# A minibinder against a Blumeria BRCT domain-containing protein

The target was a BRCT domain-containing protein from Blumeria.

Target sequence: MSVYIDNDETDKLQADGWRLLMIGVKQEGDIEQNTAKAKKFVEQAGGRVARDVSAIKGFYALFPPNKPDADHVSLFCESAGDVLEFAEEDSVVHTQQ

Starting binder sequence: SLRARVERLRRKYGAEDAELYRKAGLSEKEIEKFLKEYYRLLAERRATFRAIVELGERLGIKDENIRGVVNAIMEQRKRQQ

A model of the two together, with the target as the first chain:
């Protein structure tokens, strides 16, 4: 399976306000099918699939910035919940000084 | 200064983080190398999960152990929310 978007394009999209999610796929049942379903739900929610990430047993995905009447991440999470182990939005982990 | 922020982070979180990452399977040398760069990323406000995974990969840490680190950090974030 080839990567849909590379690291350079991921950087550009994040700079444009796209939201990066780490997506872990359920490891029971048909893992390959669960991964394919999760990726399809990303695209159906208006997102884009990025690299597979073996360390998280899943992949990265990017979603457009929210609009007043559209929350792409929420739509994805509602649709894909049955096949996900987790979905975590990537952001700075600490903001304290 | 950046150095001062790194030292504050190391002093505040260093023992807790080292214990969590030891439980994740990192060796003491891996913990030292990881935390050095991790606190720099934190002080620069560049410590995203993507950066954390890439740091682990760059240091040659096993995927299983990187996963443990990522899980520990996700749990820390949930408690802060």
């Amino acid at each position: 399976m080839s990567v849909y978007i590379d690291n350079d394009e991921t950087d550009k999209l994040q700079a444009d306000g796209w939201r990066l999610l780490m997506i872990g796929v359920k490891q029971e049942g048909d893992i390959e099918q669960n991964t394919a379903k999760a990726k399809k739900f990303v695209e159906q929610a208006g997102g884009r699939v990025a690299r597979d990430v073996s360390a998280i047993k899943g992949f990265y995905a990017l979603f457009p910035p929210n609009k007043p009447d559209a929350d792409h991440v929420s739509l994805f999470c509602e649709s894909a919940g049955d096949v996900l182990e987790f979905a975590e939005e990537d952001s700075v982990v600490h903001t304290q000084q | 200064s950046l150095r001062a922020r790194v030292e504050r982070l190391r002093r505040k979180y260093g023992a807790e983080d080292a214990e969590l990452y030891r439980k994740a399977g990192l060796s003491e040398k891996e913990i030292e190398k990881f935390l050095k760069e991790y606190y720099r990323l934190l002080a620069e406000r560049r410590a995203t999960f993507r950066a954390i995974v890439e740091l682990g990969e760059r240091l040659g840490i096993k995927d299983e152990n990187i996963r443990g680190v990522v899980n520990a950090i996700m749990e820390q974030r949930k408690r802060q929310q």

All structures were computed rather than measured, and every statement about binding is a prediction drawn from a modelled interface.

## 1. Position 67

The first variant had glutamine in place of the binder's Arg67, which lay against the target's Ala55 and near the similarly charged Lys57. The ranking hardly moved, and the starting design was kept. Glutamine only grazed target residues 55 to 57, so relief from repulsion may have been offset by lost packing.

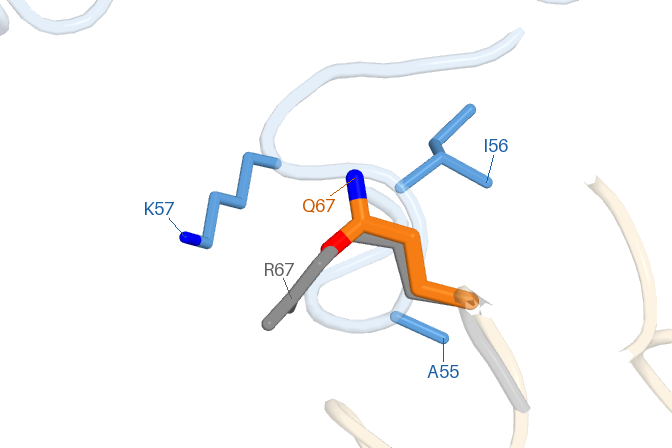
Glutamine (orange) in place of Arg67 (gray), with the target's Ala55, Ile56 and Lys57 (blue). Only one of the repeated predictions is pictured each time, with dashes for its possible hydrogen bonds; a bond that most other predictions lack is treated as absent in the text.

## 2. Position 77

Lysine was tried in place of Arg77, a fourth-helix residue that formed a salt bridge with the target's Glu88 and a hydrogen bond with its Ser91. The modelled interface improved, making this the best design so far. Lysine kept the salt bridge without the hydrogen bond, suggesting that charge mattered more, although the contacts did not explain the gain.

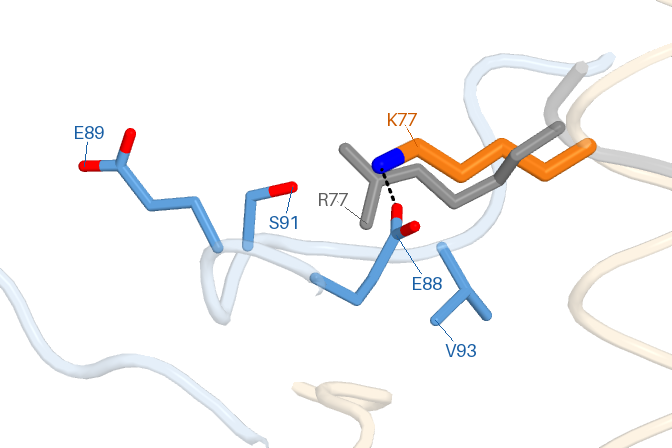
Lysine in place of Arg77, with the target's Glu88, Glu89, Ser91 and Val93.

## 3. Position 45

This variant carried phenylalanine in place of Arg45, a loop residue that just brushed the target's Val92. It ranked far lower and was dropped. No reliable bound arrangement emerged, a result that so slight a contact could not account for.

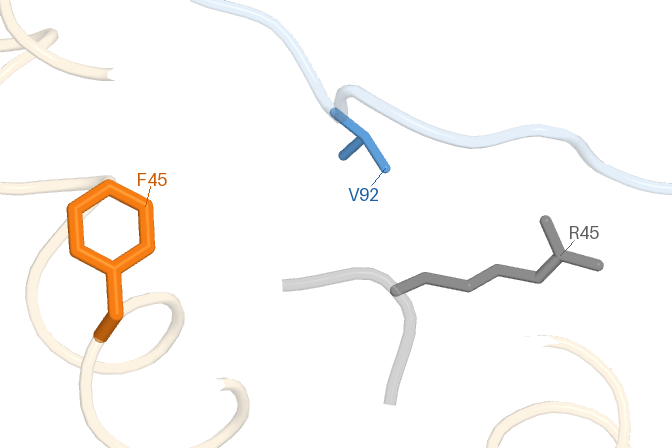
Phenylalanine in place of Arg45, overlaid on the earlier pose beside the target's Val92.

## 4. Position 63

Asp63, in the fourth helix, hydrogen-bonded to the target's Ser54 and rested against both that residue and Ala55. With glutamate in its place, the binder was predicted to bind more weakly, and aspartate stayed. Glutamate held Ser54 but lost Ala55, even as the binder's Lys77 gained a hydrogen bond to the target's Ser91. The longer side chain probably fitted less snugly.

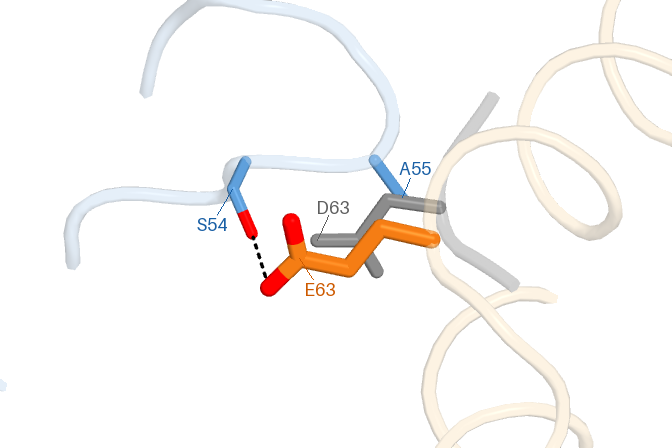
Glutamate in place of Asp63, with the target's Ser54 and Ala55.

## 5. Positions 71 and 74

Two substitutions came together: aspartate in place of Asn71, which had no consistent target contact, and lysine in place of Met74, which touched the target's Phe86 and Glu88. The ranking was essentially unchanged, and neither was adopted. Asp71 also made no lasting contact, while Lys74 gave up Phe86 and formed a salt bridge with Glu88. Charge pairing may have compensated for hydrophobic packing.

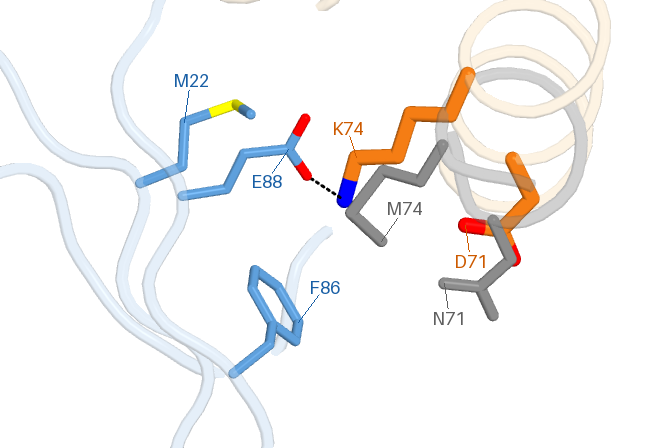
Lysine in place of Met74 and aspartate in place of Asn71, with the target's Met22, Phe86 and Glu88.

## 6. Positions 48 and 74

Tyrosine in place of Thr48 accompanied isoleucine in place of Met74. The threonine had sat against the target's Ser91 and Val92, and the methionine against its Phe86 and Glu88. The modelled interface deteriorated sharply, and both were discarded. The binder could not be placed with confidence. A bulky ring at 48 or a branched side chain at 74 might have been responsible.

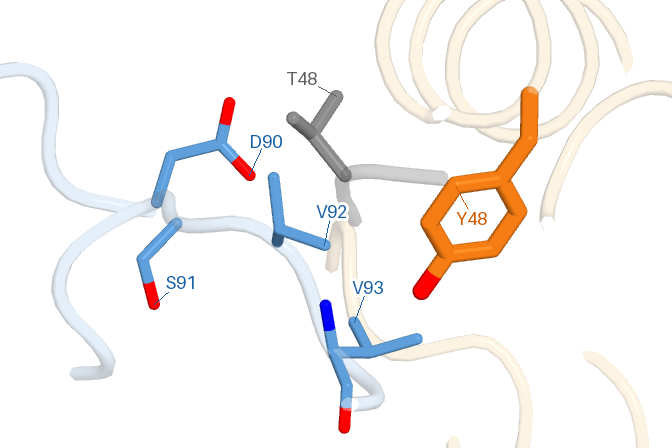
Tyrosine in place of Thr48, overlaid on the earlier pose beside target residues Asp90 to Val93.

## 7. Position 48

The next variant had only lysine in place of Thr48, where the third helix began beside the target's Ser91 and Val92. It ranked far below the best design so far and was set aside. Again there was no dependable pose. Together with the tyrosine variant, this suggested that the site accommodated large side chains poorly.

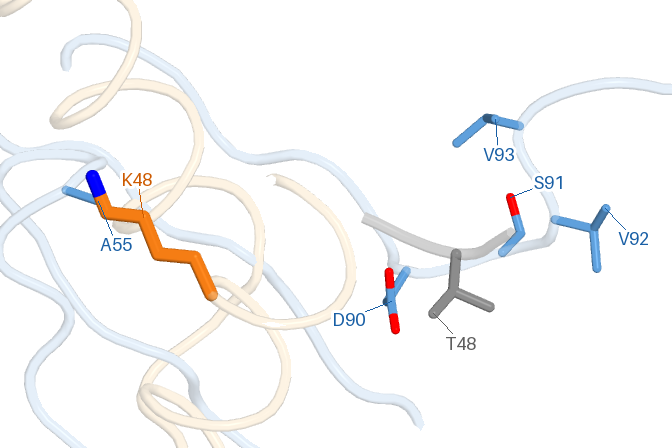
Lysine in place of Thr48, overlaid on the earlier pose with the target's Ala55 and Asp90 to Val93.

## 8. Position 74

Proline was put in place of Met74, the fourth-helix contact with the target's Phe86 and Glu88. Predicted binding weakened, so methionine remained. Proline made no stable target contact, and the binder's Lys77 lost its salt bridge to Glu88. Short and lacking a backbone amide hydrogen, proline probably both fell short of the target and disturbed the helix.

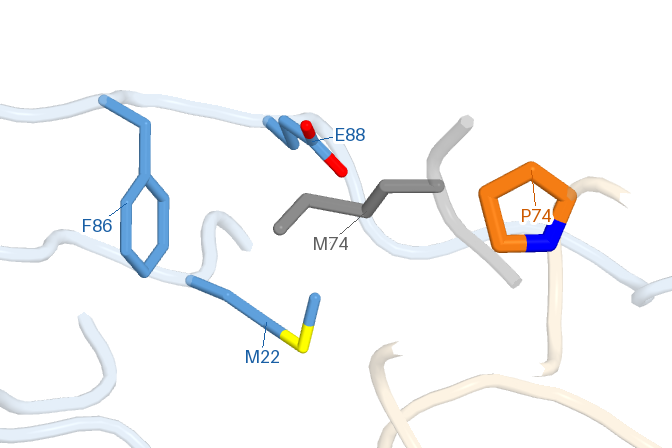
Proline in place of Met74, with the target's Met22, Phe86 and Glu88.

## 9. Position 48

Proline was also tried in place of Thr48, the neighbour of the target's Ser91 and Val92. This variant was predicted to bind much more tightly and became the best design so far.

Pro48 settled against the target's Val93, and the preceding binder loop changed its contacts: Arg45 leaned on the target's Val92, Arg46 formed a salt bridge with its Asp11, and Ala47 met its Asp90. Several earlier contacts with Val93 disappeared, including a backbone hydrogen bond from Ala47. Proline is well tolerated at the start of a helix, and its compact, rigid ring may have steadied the loop in a more favorable shape.

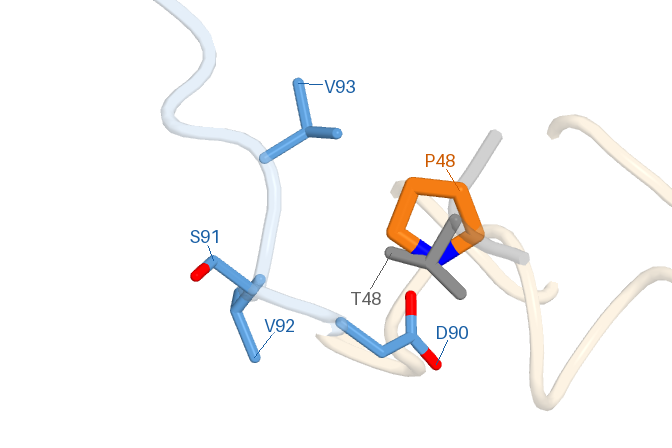
Proline in place of Thr48, with the target's Asp90, Ser91, Val92 and Val93.

## 10. Position 50

This variant had phenylalanine in place of Arg50, in the third helix. The arginine formed a salt bridge with the target's Asp11, hydrogen-bonded to its Asn7 and Gln14, lay along its Thr10, Leu20 and Tyr60, and bonded through the backbone to its Asp90. The variant ranked much lower and was rejected. The ring contacted target residues 20 to 22, Tyr60, Glu88 and Asp90, but this packing apparently could not replace the polar network.

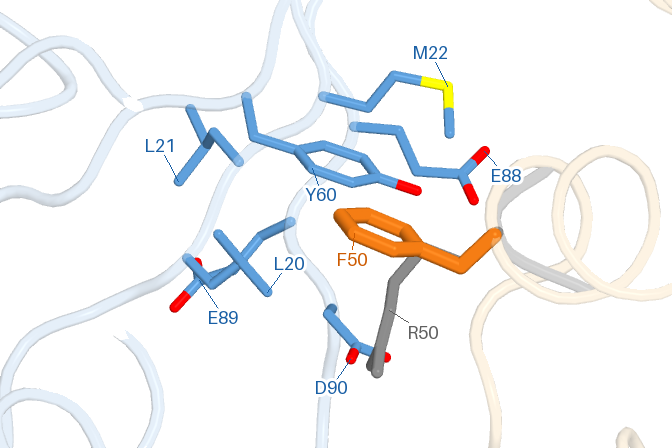
Phenylalanine in place of Arg50, with the old binder overlaid on the new pose and the target's Leu20, Met22, Tyr60, Glu88 and Asp90 shown.

## 11. Position 50

Serine was then tried in place of Arg50, the partner of the target's Asn7, Asp11 and Gln14. The modelled interface deteriorated greatly, and arginine was retained. The binder shifted, with serine keeping only the Tyr60 contact and the backbone bond to Asp90. Although polar, it was presumably too short to reach the others, a costly loss in this setting.

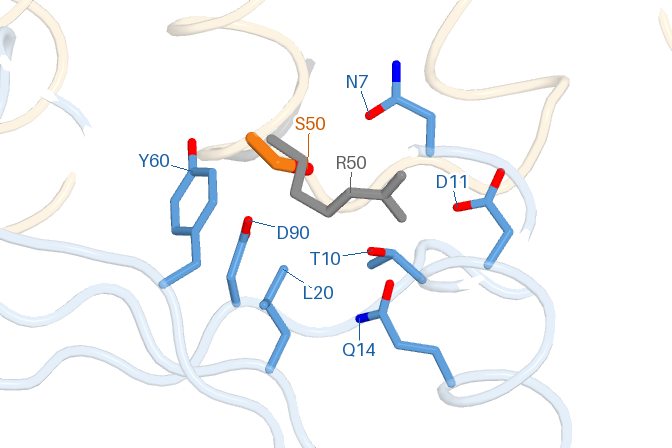
Serine in place of Arg50, with the target's Asn7, Asp11, Gln14, Tyr60 and Asp90.

## 12. Positions 47 and 67

Glycine in place of Ala47 was combined with histidine in place of Arg67. The alanine had touched target residues Asp90 to Val92, while the arginine now bonded to the target's Ala55 backbone and lay against its Lys57. The pair ranked lower and was not kept. Glycine scarcely met those loop residues, and histidine merely rested on Ala55. Either loss, or glycine's flexibility, could have contributed.

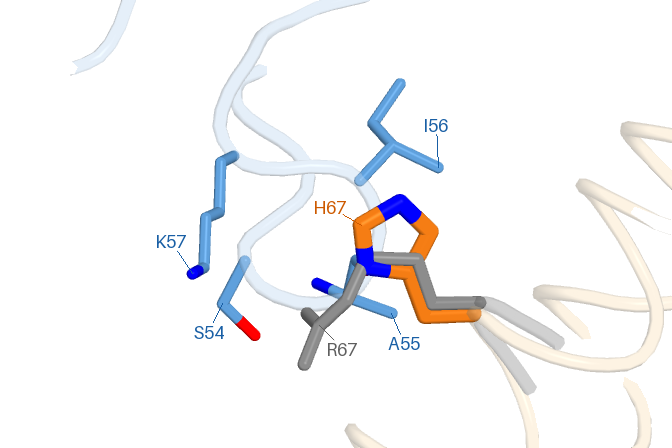
Histidine in place of Arg67, with the target's Ser54, Ala55, Ile56 and Lys57.

## 13. Positions 5 and 77

This variant had isoleucine in place of Arg5, which grazed the target's Gln97, and arginine back in place of Lys77, which paired with the target's Glu88 and bonded to its Glu89 backbone. The modelled interface improved, and both substitutions entered the best design so far. Ile5 only skimmed the target's Thr95 and Gln97, while Arg77 kept both polar interactions. The contacts offered no clear explanation, and neither substitution could be credited alone.

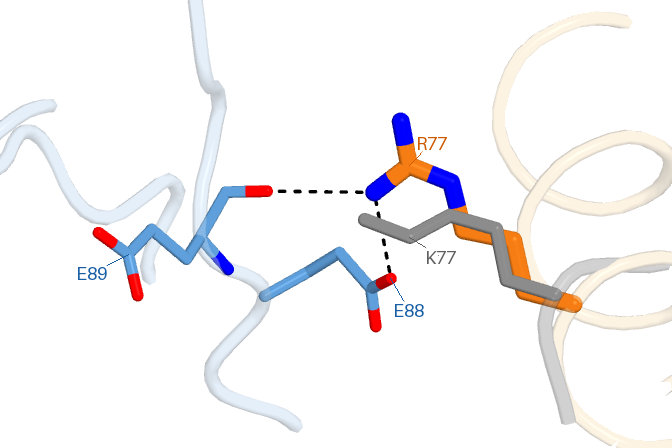
Arginine in place of Lys77, with the target's Glu88 and Glu89.

## 14. Positions 46 and 50

Lysine in place of Arg46 came with alanine in place of Arg50. Both arginines had formed salt bridges with the target's Asp11. The variant ranked about level with the best design so far, which was retained.

Lys46 kept its salt bridge and also packed against Asp11, whereas Ala50 made only backbone hydrogen bonds, to the target's Tyr60 and Asp90. The Arg50 side chain was therefore not indispensable. Lysine may have compensated, or alanine may have supported the helix better than serine, but neither was tested alone.

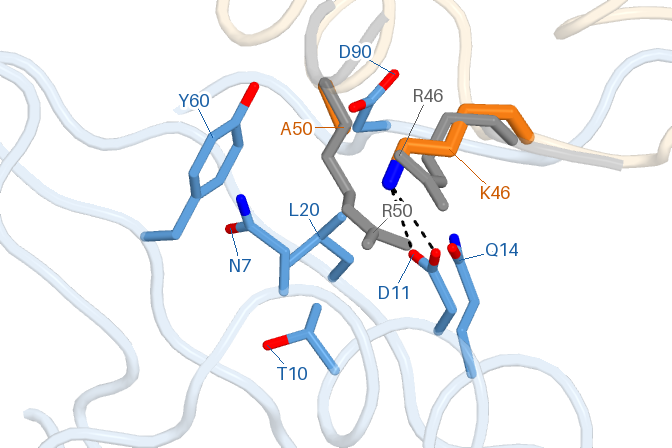
Alanine in place of Arg50 and lysine in place of Arg46, with the target's Asn7, Asp11, Gln14, Tyr60 and Asp90.

## 15. Position 8

Glutamate was tried in place of Arg8, a first-helix residue that bonded to the target's Gln96 backbone and touched its Gln97. Predicted binding was much the same, and arginine stayed. Glutamate made no persistent contact, implying that this hold on the target's tail contributed little.

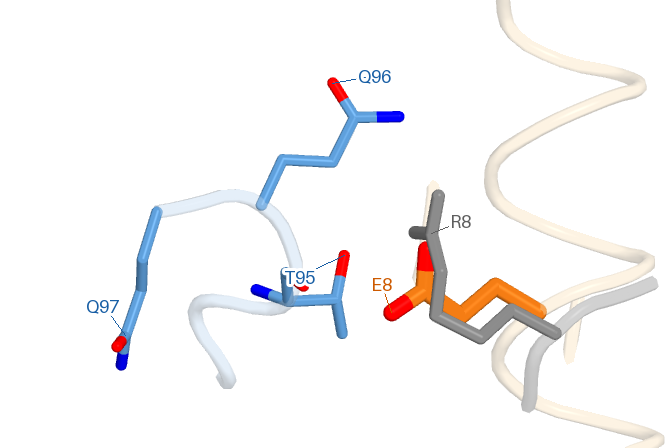
Glutamate in place of Arg8, with the target's Thr95, Gln96 and Gln97.

## 16. Positions 50 and 67

Glutamate in place of Arg50, the partner of the target's Asp11, was paired with tyrosine in place of Arg67, which contacted the target's Ala55 and Lys57. The variant was predicted to bind far more weakly and was dropped. Glu50 made only backbone bonds, Tyr67 lay against the target's Ile56 and Phe86, and the binder's Arg46 lost its salt bridge to Asp11. Repulsion between Glu50 and Asp11 was plausible, though tyrosine's share was unknown.

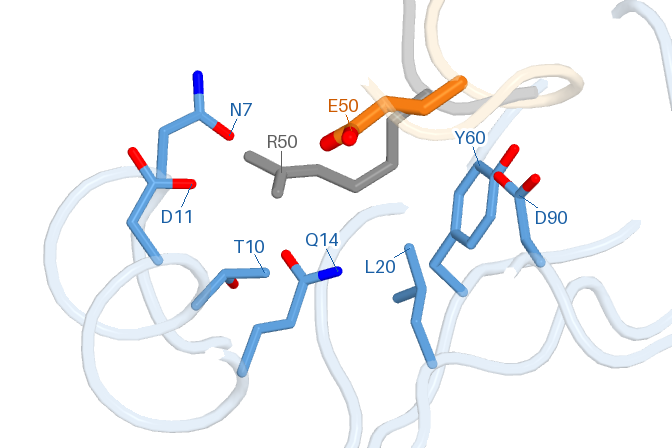
Glutamate in place of Arg50, with the target's Asn7, Asp11, Gln14, Tyr60 and Asp90.

## What the predictions favored

Variant 13 was the best overall and ranked far above the start. Since position 77 had returned to arginine, it differed only by isoleucine in place of Arg5 and proline in place of Thr48.

Final binder sequence: SLRAIVERLRRKYGAEDAELYRKAGLSEKEIEKFLKEYYRLLAERRAPFRAIVELGERLGIKDENIRGVVNAIMEQRKRQQ

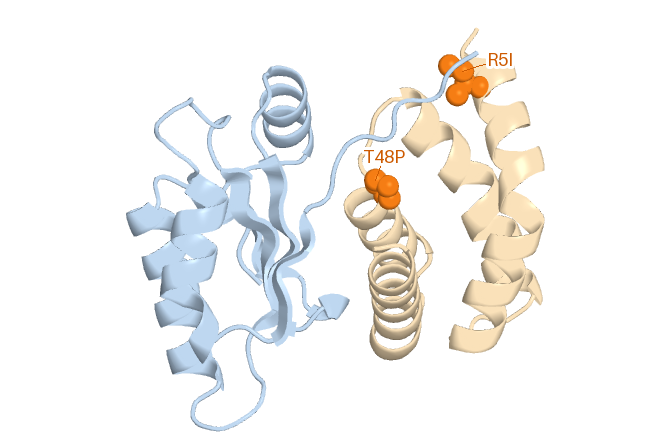
The final complex, with the target pale blue, the binder pale orange and the side chains that differed from the start as orange spheres.

The binder's loop at 45 to 47 and its third and fourth helices carried most of the modelled interface. The predictions favored compact proline at 48 against the target's Val93, and positive side chains facing the target's acids: arginine at 46 and 50 for Asp11, and arginine or lysine at 77 for Glu88. Alanine at 50 was tolerated in a variant with Lys46. Short aspartate suited 63, beside the target's Ser54, while 74 appeared to need a long side chain reaching the target's Glu88. The binder's Phe49, against the target's Met22, and Glu57, paired with its Arg51, also contributed contacts but were never varied.

The predictions argued against phenylalanine at 45, lysine at 48, phenylalanine or serine at 50, glutamate at 63 and proline at 74. Tyrosine at 48 and glutamate at 50 also looked unfavorable, though each was tested only alongside another substitution.